The binder covered a mostly helical surface of bacterial 5-carboxymethyl-2-hydroxymuconate Delta-isomerase, where a patch of methionines lay among polar and charged side chains. All structures and outcomes here were predicted computationally, and none was checked by experiment.

Target sequence: MPHFILHCSTDILEIHSIDTINQAVSMMAGDSGLFEIADIKVRVDSYDKYLVGHEKVPFIHVFSHIMQGRTVSQRQNLSQTIVRGLATMFPKVSNIAMNIYEFEKSTYCNTKMLEHEVF

Starting minibinder, 94 residues: GFKFKKVDISLETVETQIENVKETIKELDKDENKTRFDYKGAYNVLRVFYENFKLSGKAKQKGGKDRAKRMQKLLKILEKKIKEEKEKEKAAAQ

A model of the two together, with the target as the first chain:
Amino acid sequence: MPHFILHCSTDILEIHSIDTINQAVSMMAGDSGLFEIADIKVRVDSYDKYLVGHEKVPFIHVFSHIMQGRTVSQRQNLSQTIVRGLATMFPKVSNIAMNIYEFEKSTYCNTKMLEHEVF
Amino acid sequence: GFKFKKVDISLETVETQIENVKETIKELDKDENKTRFDYKGAYNVLRVFYENFKLSGKAKQKGGKDRAKRMQKLLKILEKKIKEEKEKEKAAAQ
Repeated sequence: MPHFILHCSTDILEIHSIDTINQAVSMMAGDSGLFEIADIKVRVDSYDKYLVGHEKVPFIHVFSHIMQGRTVSQRQNLSQTIVRGLATMFPKVSNIAMNIYEFEKSTYCNTKMLEHEVF
Repeated sequence: GFKFKKVDISLETVETQIENVKETIKELDKDENKTRFDYKGAYNVLRVFYENFKLSGKAKQKGGKDRAKRMQKLLKILEKKIKEEKEKEKAAAQ
């Protein structure tokens, strides 16, 4: 159920491929121990036209969405782990950030929840 | 278990990340104060590049064996640094 959606300036993808970035983010999210590995969803969106303040400088932002129920400390560790890894992966990019949104458990639905178990 | 998948990765890209990790280690070794870097972050990223490089088959090509050995050596250095940090944290918590 967790999603990690990396938004970046297109120049980021000249440094490392989407496939490499997705694997790095997925691995670091999995290393947190908070999720089933098979449930982790990662993807990248890039932008040709953007501003950071008044400038067109490189940026990376990870929007993450995880199920409610983790502590503040667990969420802090998750975001710091991923941002620190990205900082090493992109040491010349100063604008690297991540936030964490939570799914409300009572309104979340997926197809597994709707499926009838045979066994 | 996390499972790495084959991606296309060049010798040049691997070399760039080796240098990034070496520079990160130098900065961390000089300054014990908090920075945007840490040893665990450097380890995480280098492990991705190492596993991708091995899966690509380029580790056995001209110039690839040297890069694979250099990444493996850096991973061992980082593992040692991470272990030392954990031992310091345990001692400080007592």

At the start, the binder's second helix lay across target Met27, Met28 and Met89. Its N-terminal loop ran past target Asp19, Gln23 and Met27, and its first helix reached target His16, Thr88 and Pro91. Each mutant carried substitutions in the binder and was compared with the running best, initially this starting design.

The Thr24→Ile + Asp38→Glu form of the binder was predicted to grip the target far less tightly. Ile24, in the first helix, settled against target Thr88, while Glu38, in the second, kept the salt bridge to target Arg84 but lost aspartate's packing there. Binder Gln17, Thr35 and Arg36 also lost hydrogen bonds, suggesting that the added bulk disturbed the surrounding fit.

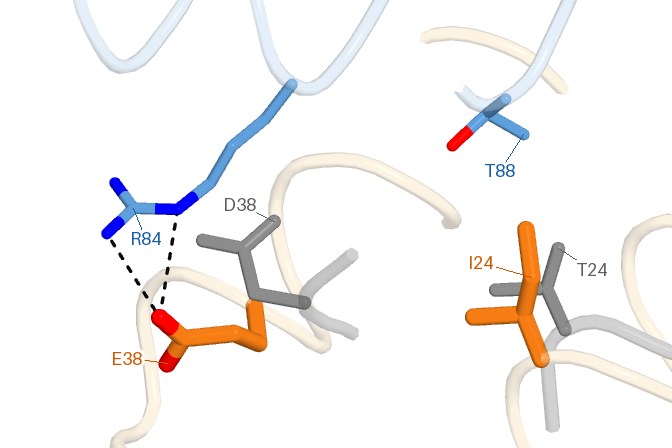
Thr24→Ile + Asp38→Glu beside target Arg84 and Thr88, with old side chains in gray, new ones in orange and target residues in blue. In every panel, a dashed line is a polar contact in that particular model; the text follows the consensus of the predictions, so the two can differ.

In this binder, Lys5→Leu + Asn44→Leu boosted predicted binding. Leu5 kept the loop's backbone hydrogen bond to target Gln23 and added packing against it. Leu44, in the second helix, rested on target Met27 and Met28 as asparagine had, and also reached Asp31. A nonpolar side chain plausibly suited those methionines better, although neither substitution was tested alone. Both were carried forward.

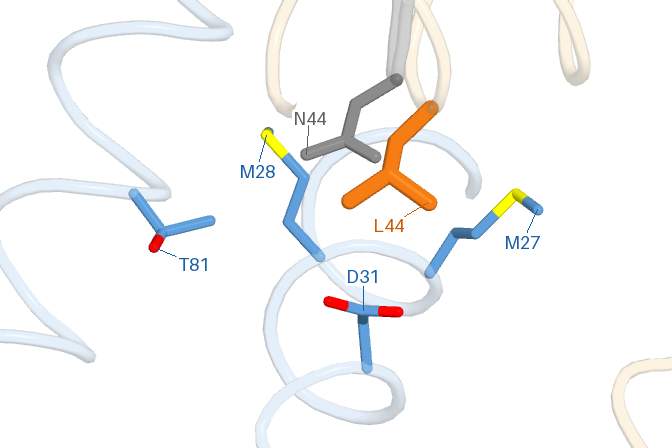
Asn44→Leu with target Met27, Met28, Asp31 and Thr81.

In silico, Leu5→Tyr + Val7→Thr left affinity about unchanged. Tyr5 extended the loop's packing to target Asp19, and Thr7 added a hydrogen bond to target Gln23. These contacts with polar residues may only have replaced interactions with water, and the mutant was not kept.

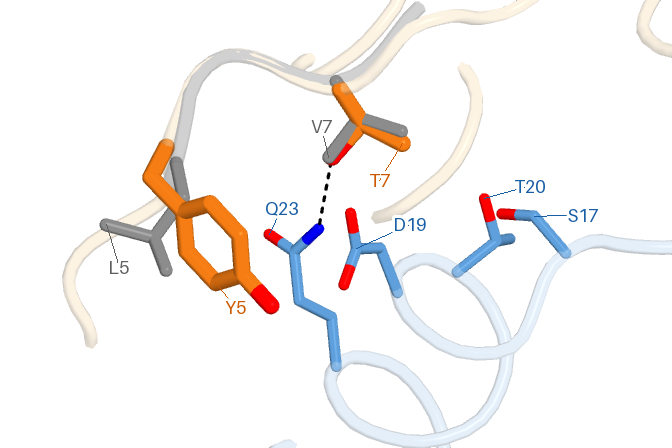
Leu5→Tyr + Val7→Thr near target Ser17, Asp19, Thr20 and Gln23.

With Gln17→Met + Asn52→Gln in place, the binder was predicted to bind more tightly. In the first helix, Met17 traded a hydrogen bond to target His16 for nonpolar contact with target Met89. In the second, Gln52 kept the hydrogen bond to target Gln23 and, being a methylene longer, also touched and hydrogen-bonded to target Thr20. Either could have helped, and both entered the running best.

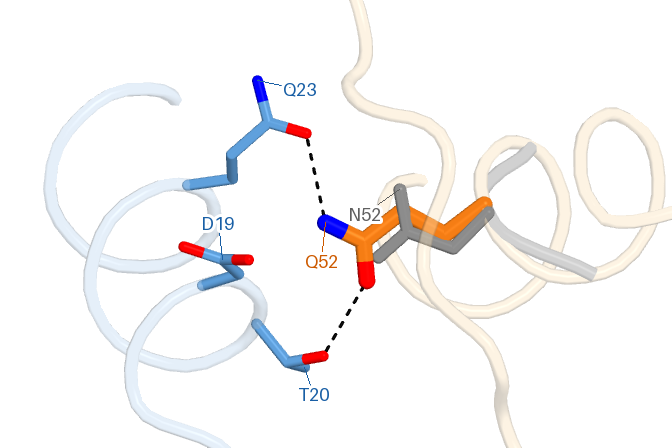
Asn52→Gln with target Asp19, Thr20 and Gln23.

The Phe2→Val + Ala42→Thr mutant was expected to bind less avidly than the running best. The loop's Phe2 had covered target Gln23, Ser26 and Met27, whereas valine only grazed Met27. Thr42 gained a hydrogen bond to target Thr88, but binder Thr24 lost its own, so there was probably little to offset the missing ring.

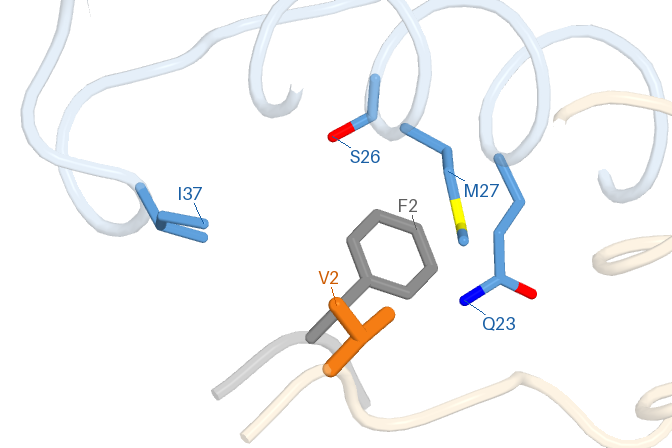
Phe2→Val beside target Gln23, Ser26 and Met27.

The computed effect of Asn20→Ala + Gln52→Asn on binding was detrimental. Binder Asn20 had hydrogen-bonded to the target backbone at Thr88 and Met89 and leaned on Pro91, which alanine scarcely reached. The shorter Asn52 still bonded to target Gln23 but let go of Thr20, so both truncations removed contacts.

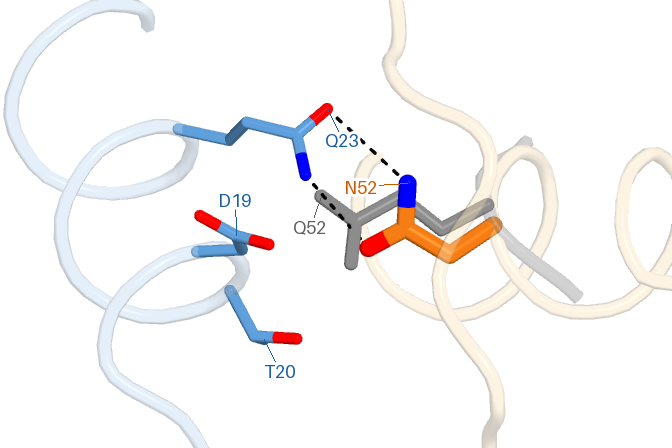
Gln52→Asn with target Asp19, Thr20 and Gln23.

The Gly41→Thr + Gln52→His form was predicted to grip less tightly. His52 preserved the hydrogen bonds to target Thr20 and Gln23, while Thr41 pressed against target Thr81 and Arg84 where glycine had made little contact. Binder Arg36 lost its bonds to the target backbone, hinting that a side chain at position 41 nudged the start of the second helix away.

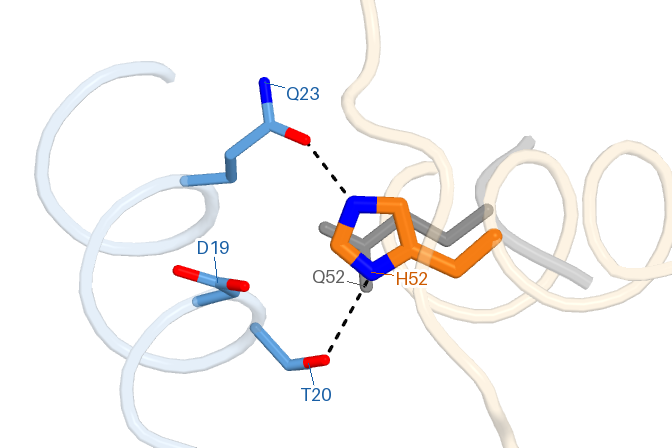
Gln52→His with target Asp19, Thr20 and Gln23.

Leu5→Ile + Arg36→Lys + Leu44→Met did not appreciably alter modelled binding. Ile5 and Met44 reproduced the leucines' contacts, as similar nonpolar side chains often do. Lys36 held the hydrogen bond to the backbone of target Pro91 but not the one to Val93. The running best stayed as it was.

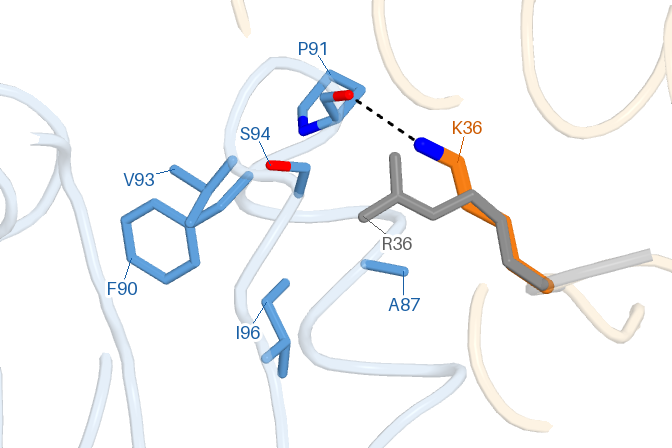
Arg36→Lys near target Ala87, Pro91 and Val93.

In silico, Phe37→His + Ala42→Leu made little difference to affinity. Binder position 37 moved from target Ala87 and Thr88 to Asn77 and Gln80, hydrogen-bonding to Asn77, and Leu42 filled space against target Arg84 and Thr88. Binder Thr35 and Asp38 gained hydrogen bonds as Thr24 and Arg36 lost theirs. The exchange seemed even and was not retained.

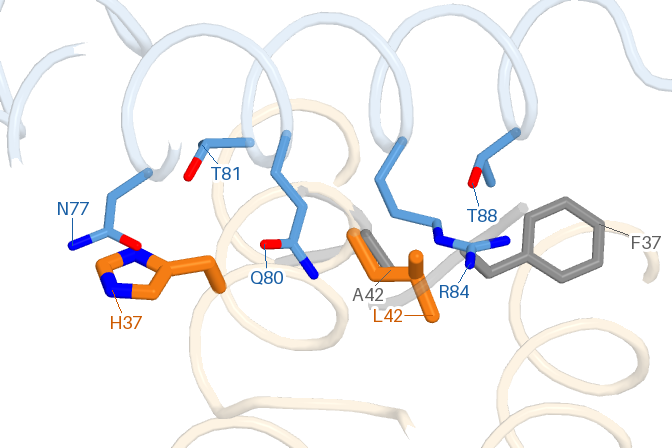
Phe37→His + Ala42→Leu with target Asn77, Gln80, Arg84 and Thr88, the old binder overlaid on the new pose.

Once Phe37→Tyr + Arg47→Tyr + Phe49→Leu was introduced, the binder was predicted to bind more tightly. All three sat in the second helix. Tyr37 lay against target Asn77 and Gln80 and hydrogen-bonded to Asn77, Tyr47 covered target Met27 where arginine had only brushed it, and Leu49 kept contact with target His16 but not Thr20. Binder Thr35 and Asp38 bonded to target Gln80, while binder Arg36 released the target backbone. A similar rearrangement with His37 had brought no net gain, which made the extra methionine coverage a plausible but unproven contributor. All three were carried forward.

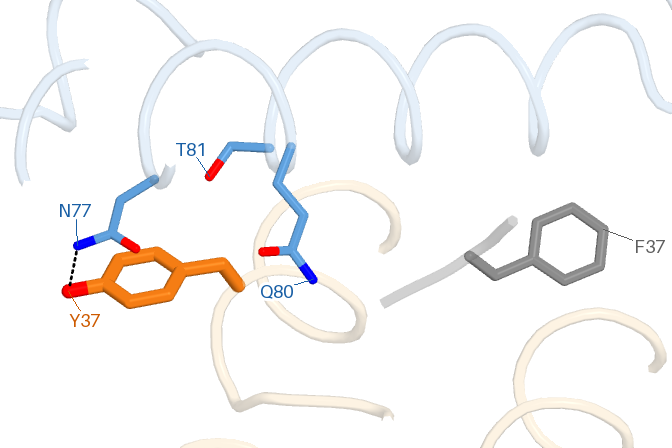
Phe37→Tyr with target Asn77, Gln80 and Thr81, the old binder overlaid on the new pose.

The Phe4→Ile + Tyr37→Asn mutant was expected to bind about as well as the running best. Ile4 largely gave up the ring's packing on target Met27, while Asn37 hydrogen-bonded to target Gln80 and Thr81 as well as Asn77. Gain and loss may have cancelled, and neither substitution was kept.

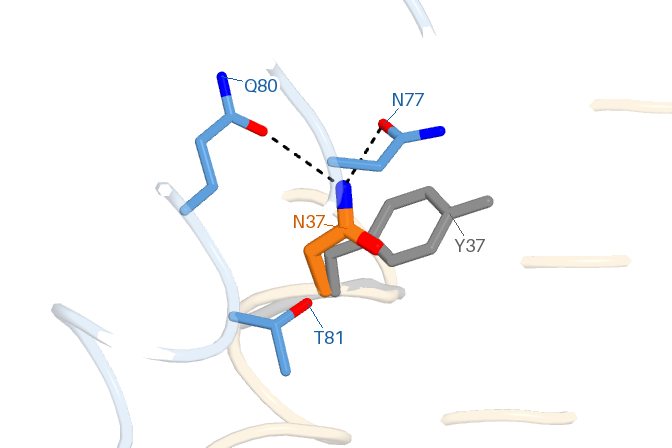
Tyr37→Asn with target Asn77, Gln80 and Thr81.

The computed effect of Leu5→Ile + Gln52→Leu on binding was neutral. Ile5 retained only its backbone hydrogen bond to target Gln23. Leu52 still touched target Thr20 but could not make glutamine's hydrogen bonds, suggesting that these were dispensable while the packing remained. The mutant was set aside.

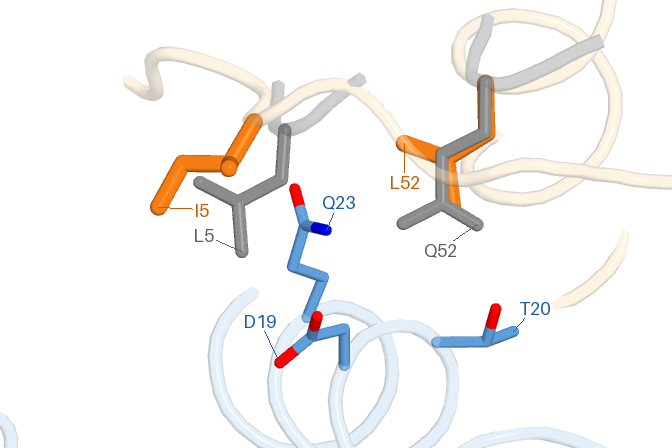
Leu5→Ile + Gln52→Leu near target Asp19, Thr20 and Gln23.

The Ile9→Tyr + Gln52→Leu form was predicted to grip far less tightly. The binder shifted, neither new side chain held a steady contact, and the loop lost interactions with target Asp19 and Gln23. Since Leu52 had just been tolerated, the likelier cause was the bulky tyrosine, at a loop position that had only skimmed target Thr20.

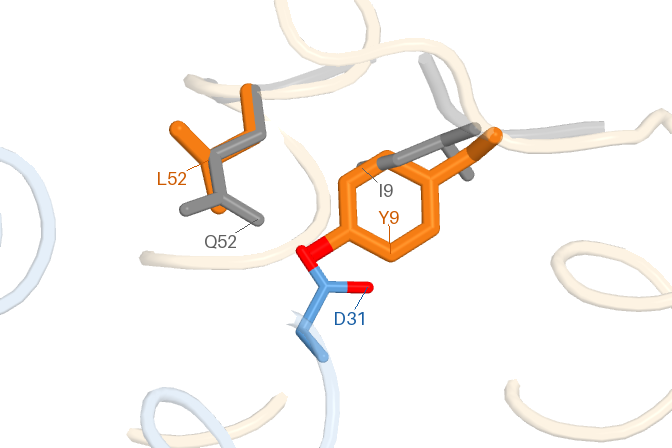
Ile9→Tyr + Gln52→Leu with target Asp31, the old binder overlaid on the new pose.

In this binder, Phe2→Tyr + Lys40→Arg left predicted binding much the same. Tyr2 still covered target Ser26 and Met27 and hydrogen-bonded to the backbone of Gln23. Arg40 preserved the salt bridge to target Asp31. Keeping the ring and the charge apparently sufficed, and the running best was unchanged.

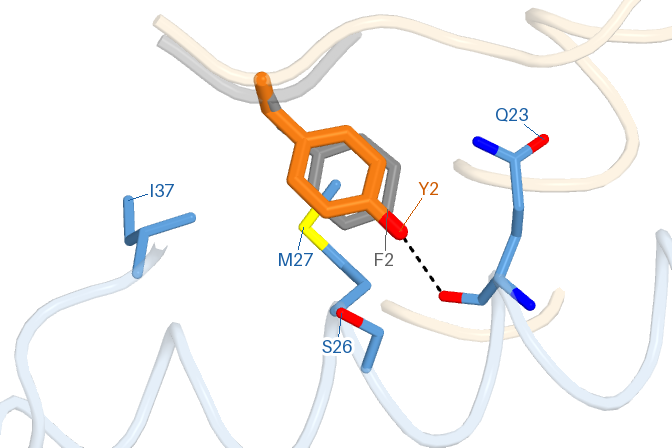
Phe2→Tyr beside target Gln23, Ser26 and Met27.

In silico, Val7→Asn + Val48→Gln lowered affinity sharply. Position 7 made only glancing contact before and after. Val48 had nestled against target Gln23, Ala24 and Met27, and glutamine kept those contacts while bonding to the target backbone at Thr20 and Ala24. However, binder Phe2 and Phe4 lost packing, so the longer polar side chain may have displaced the loop.

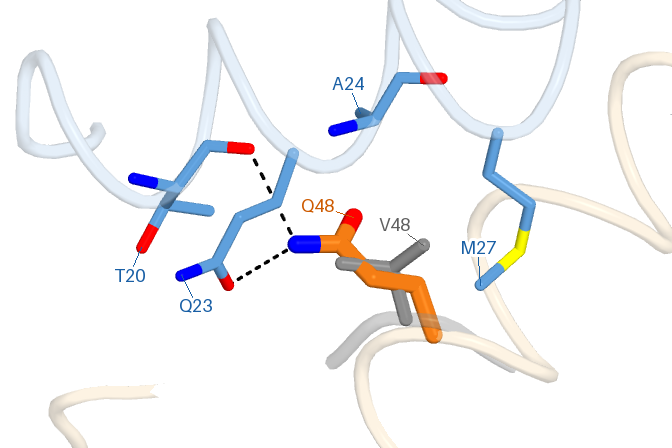
Val48→Gln with target Thr20, Gln23, Ala24 and Met27.

With Ala42→Trp + Val48→Tyr in place, the binder was predicted to bind far more loosely. It could not be placed reliably on the target, so the new contacts were unknown. Ala42 had faced target Arg84, Gly85 and Thr88, and Val48 had sat over target Ala24, so large rings probably left the second helix no room to seat.

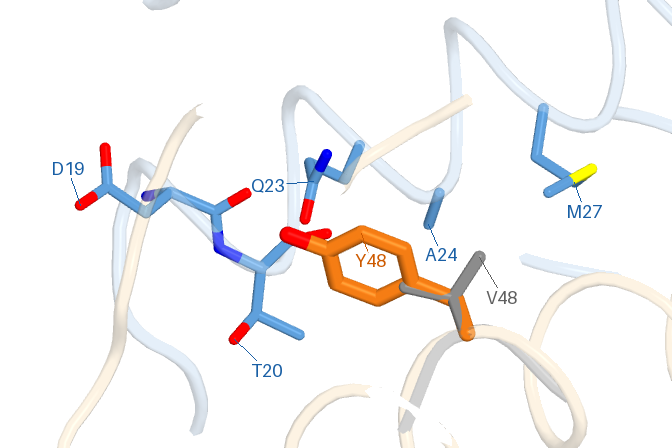
Val48→Tyr near target Gln23, Ala24 and Met27, the mutant overlaid on the earlier design's pose.

The Thr13→Gln + Thr35→Asn mutant was expected to bind much less avidly than the running best. Thr13, in the first helix, had lightly touched target Ile15 and His16, and Thr35, in the loop before the second, had hydrogen-bonded to target Gln80. No dependable complex emerged, and these modest contacts did not explain so large a loss.

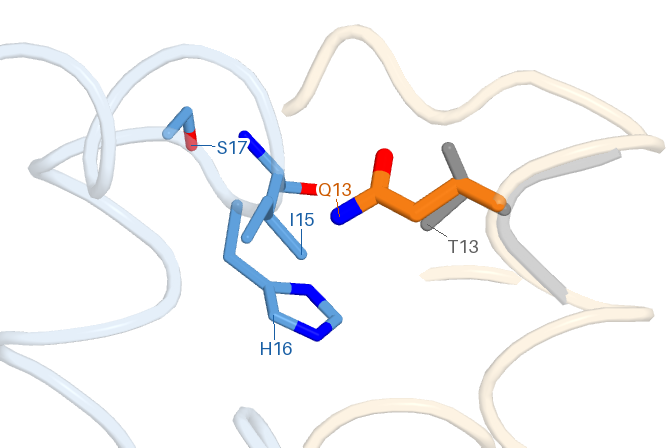
Thr13→Gln near target Ile15, His16 and Ser17, the mutant overlaid on the earlier design's pose.

The computed effect of Met17→Ile + Lys40→Arg on binding was neutral. Ile17 lay against target Thr88 and Met89 as methionine had, and Arg40 again paired with target Asp31. Both conserved the existing chemistry, and neither was adopted.

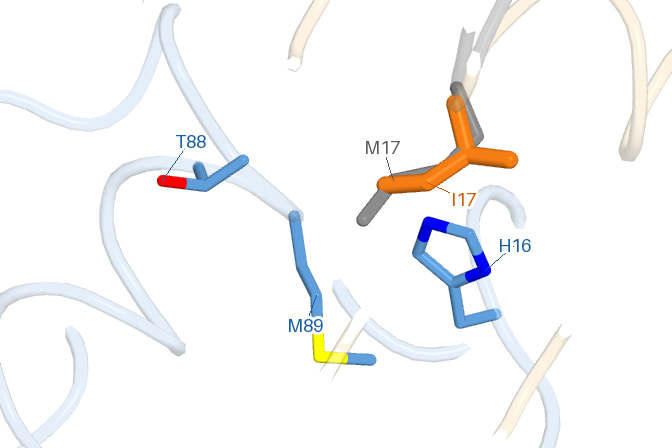
Met17→Ile with target His16, Thr88 and Met89.

The best design overall carried Lys5→Leu + Gln17→Met + Phe37→Tyr + Asn44→Leu + Arg47→Tyr + Phe49→Leu + Asn52→Gln. It was predicted to bind far better than the starting design, through a confidently modelled interface.

Final sequence: GFKFLKVDISLETVETMIENVKETIKELDKDENKTRYDYKGAYLVLYVLYEQFKLSGKAKQKGGKDRAKRMQKLLKILEKKIKEEKEKEKAAAQ

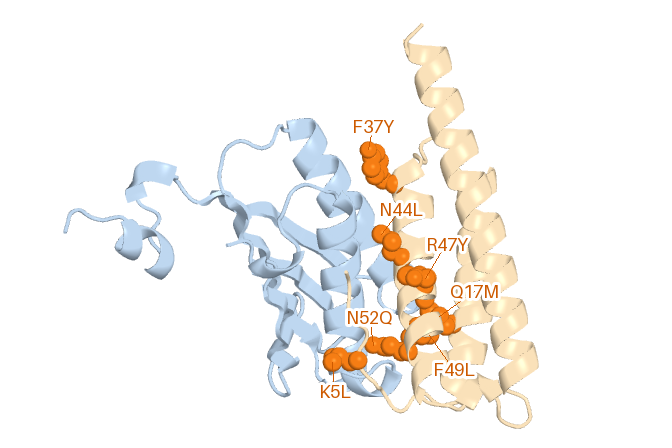
The final complex, with the target in pale blue, the binder in pale orange and side chains that differ from the start as orange spheres.

The predictions favored a binder that covered the target's methionines with nonpolar side chains, though substitutions were always tested in groups. Binder Leu44, Val45, Tyr47 and Val48 formed this core over target Met27, Met28 and Met89, helped by an aromatic ring at position 2, a hydrophobic residue at 5, and methionine or isoleucine at 17. Around it, they favored a positive charge at binder position 40 for target Asp31, a hydrogen-bonding side chain at 37 for target Asn77, asparagine at 20 for the target backbone near Thr88, and enough length at 52 to reach target Thr20. Binder Thr35 and Asp38 completed the rim at target Gln80 and Arg84. The changes to avoid, judging from the mutants that fared worse, were shrinking binder positions 2 or 20, adding bulk at 9 or 41, placing a large or polar residue at 48 or tryptophan at 42, and the pairs Thr24→Ile + Asp38→Glu and Thr13→Gln + Thr35→Asn.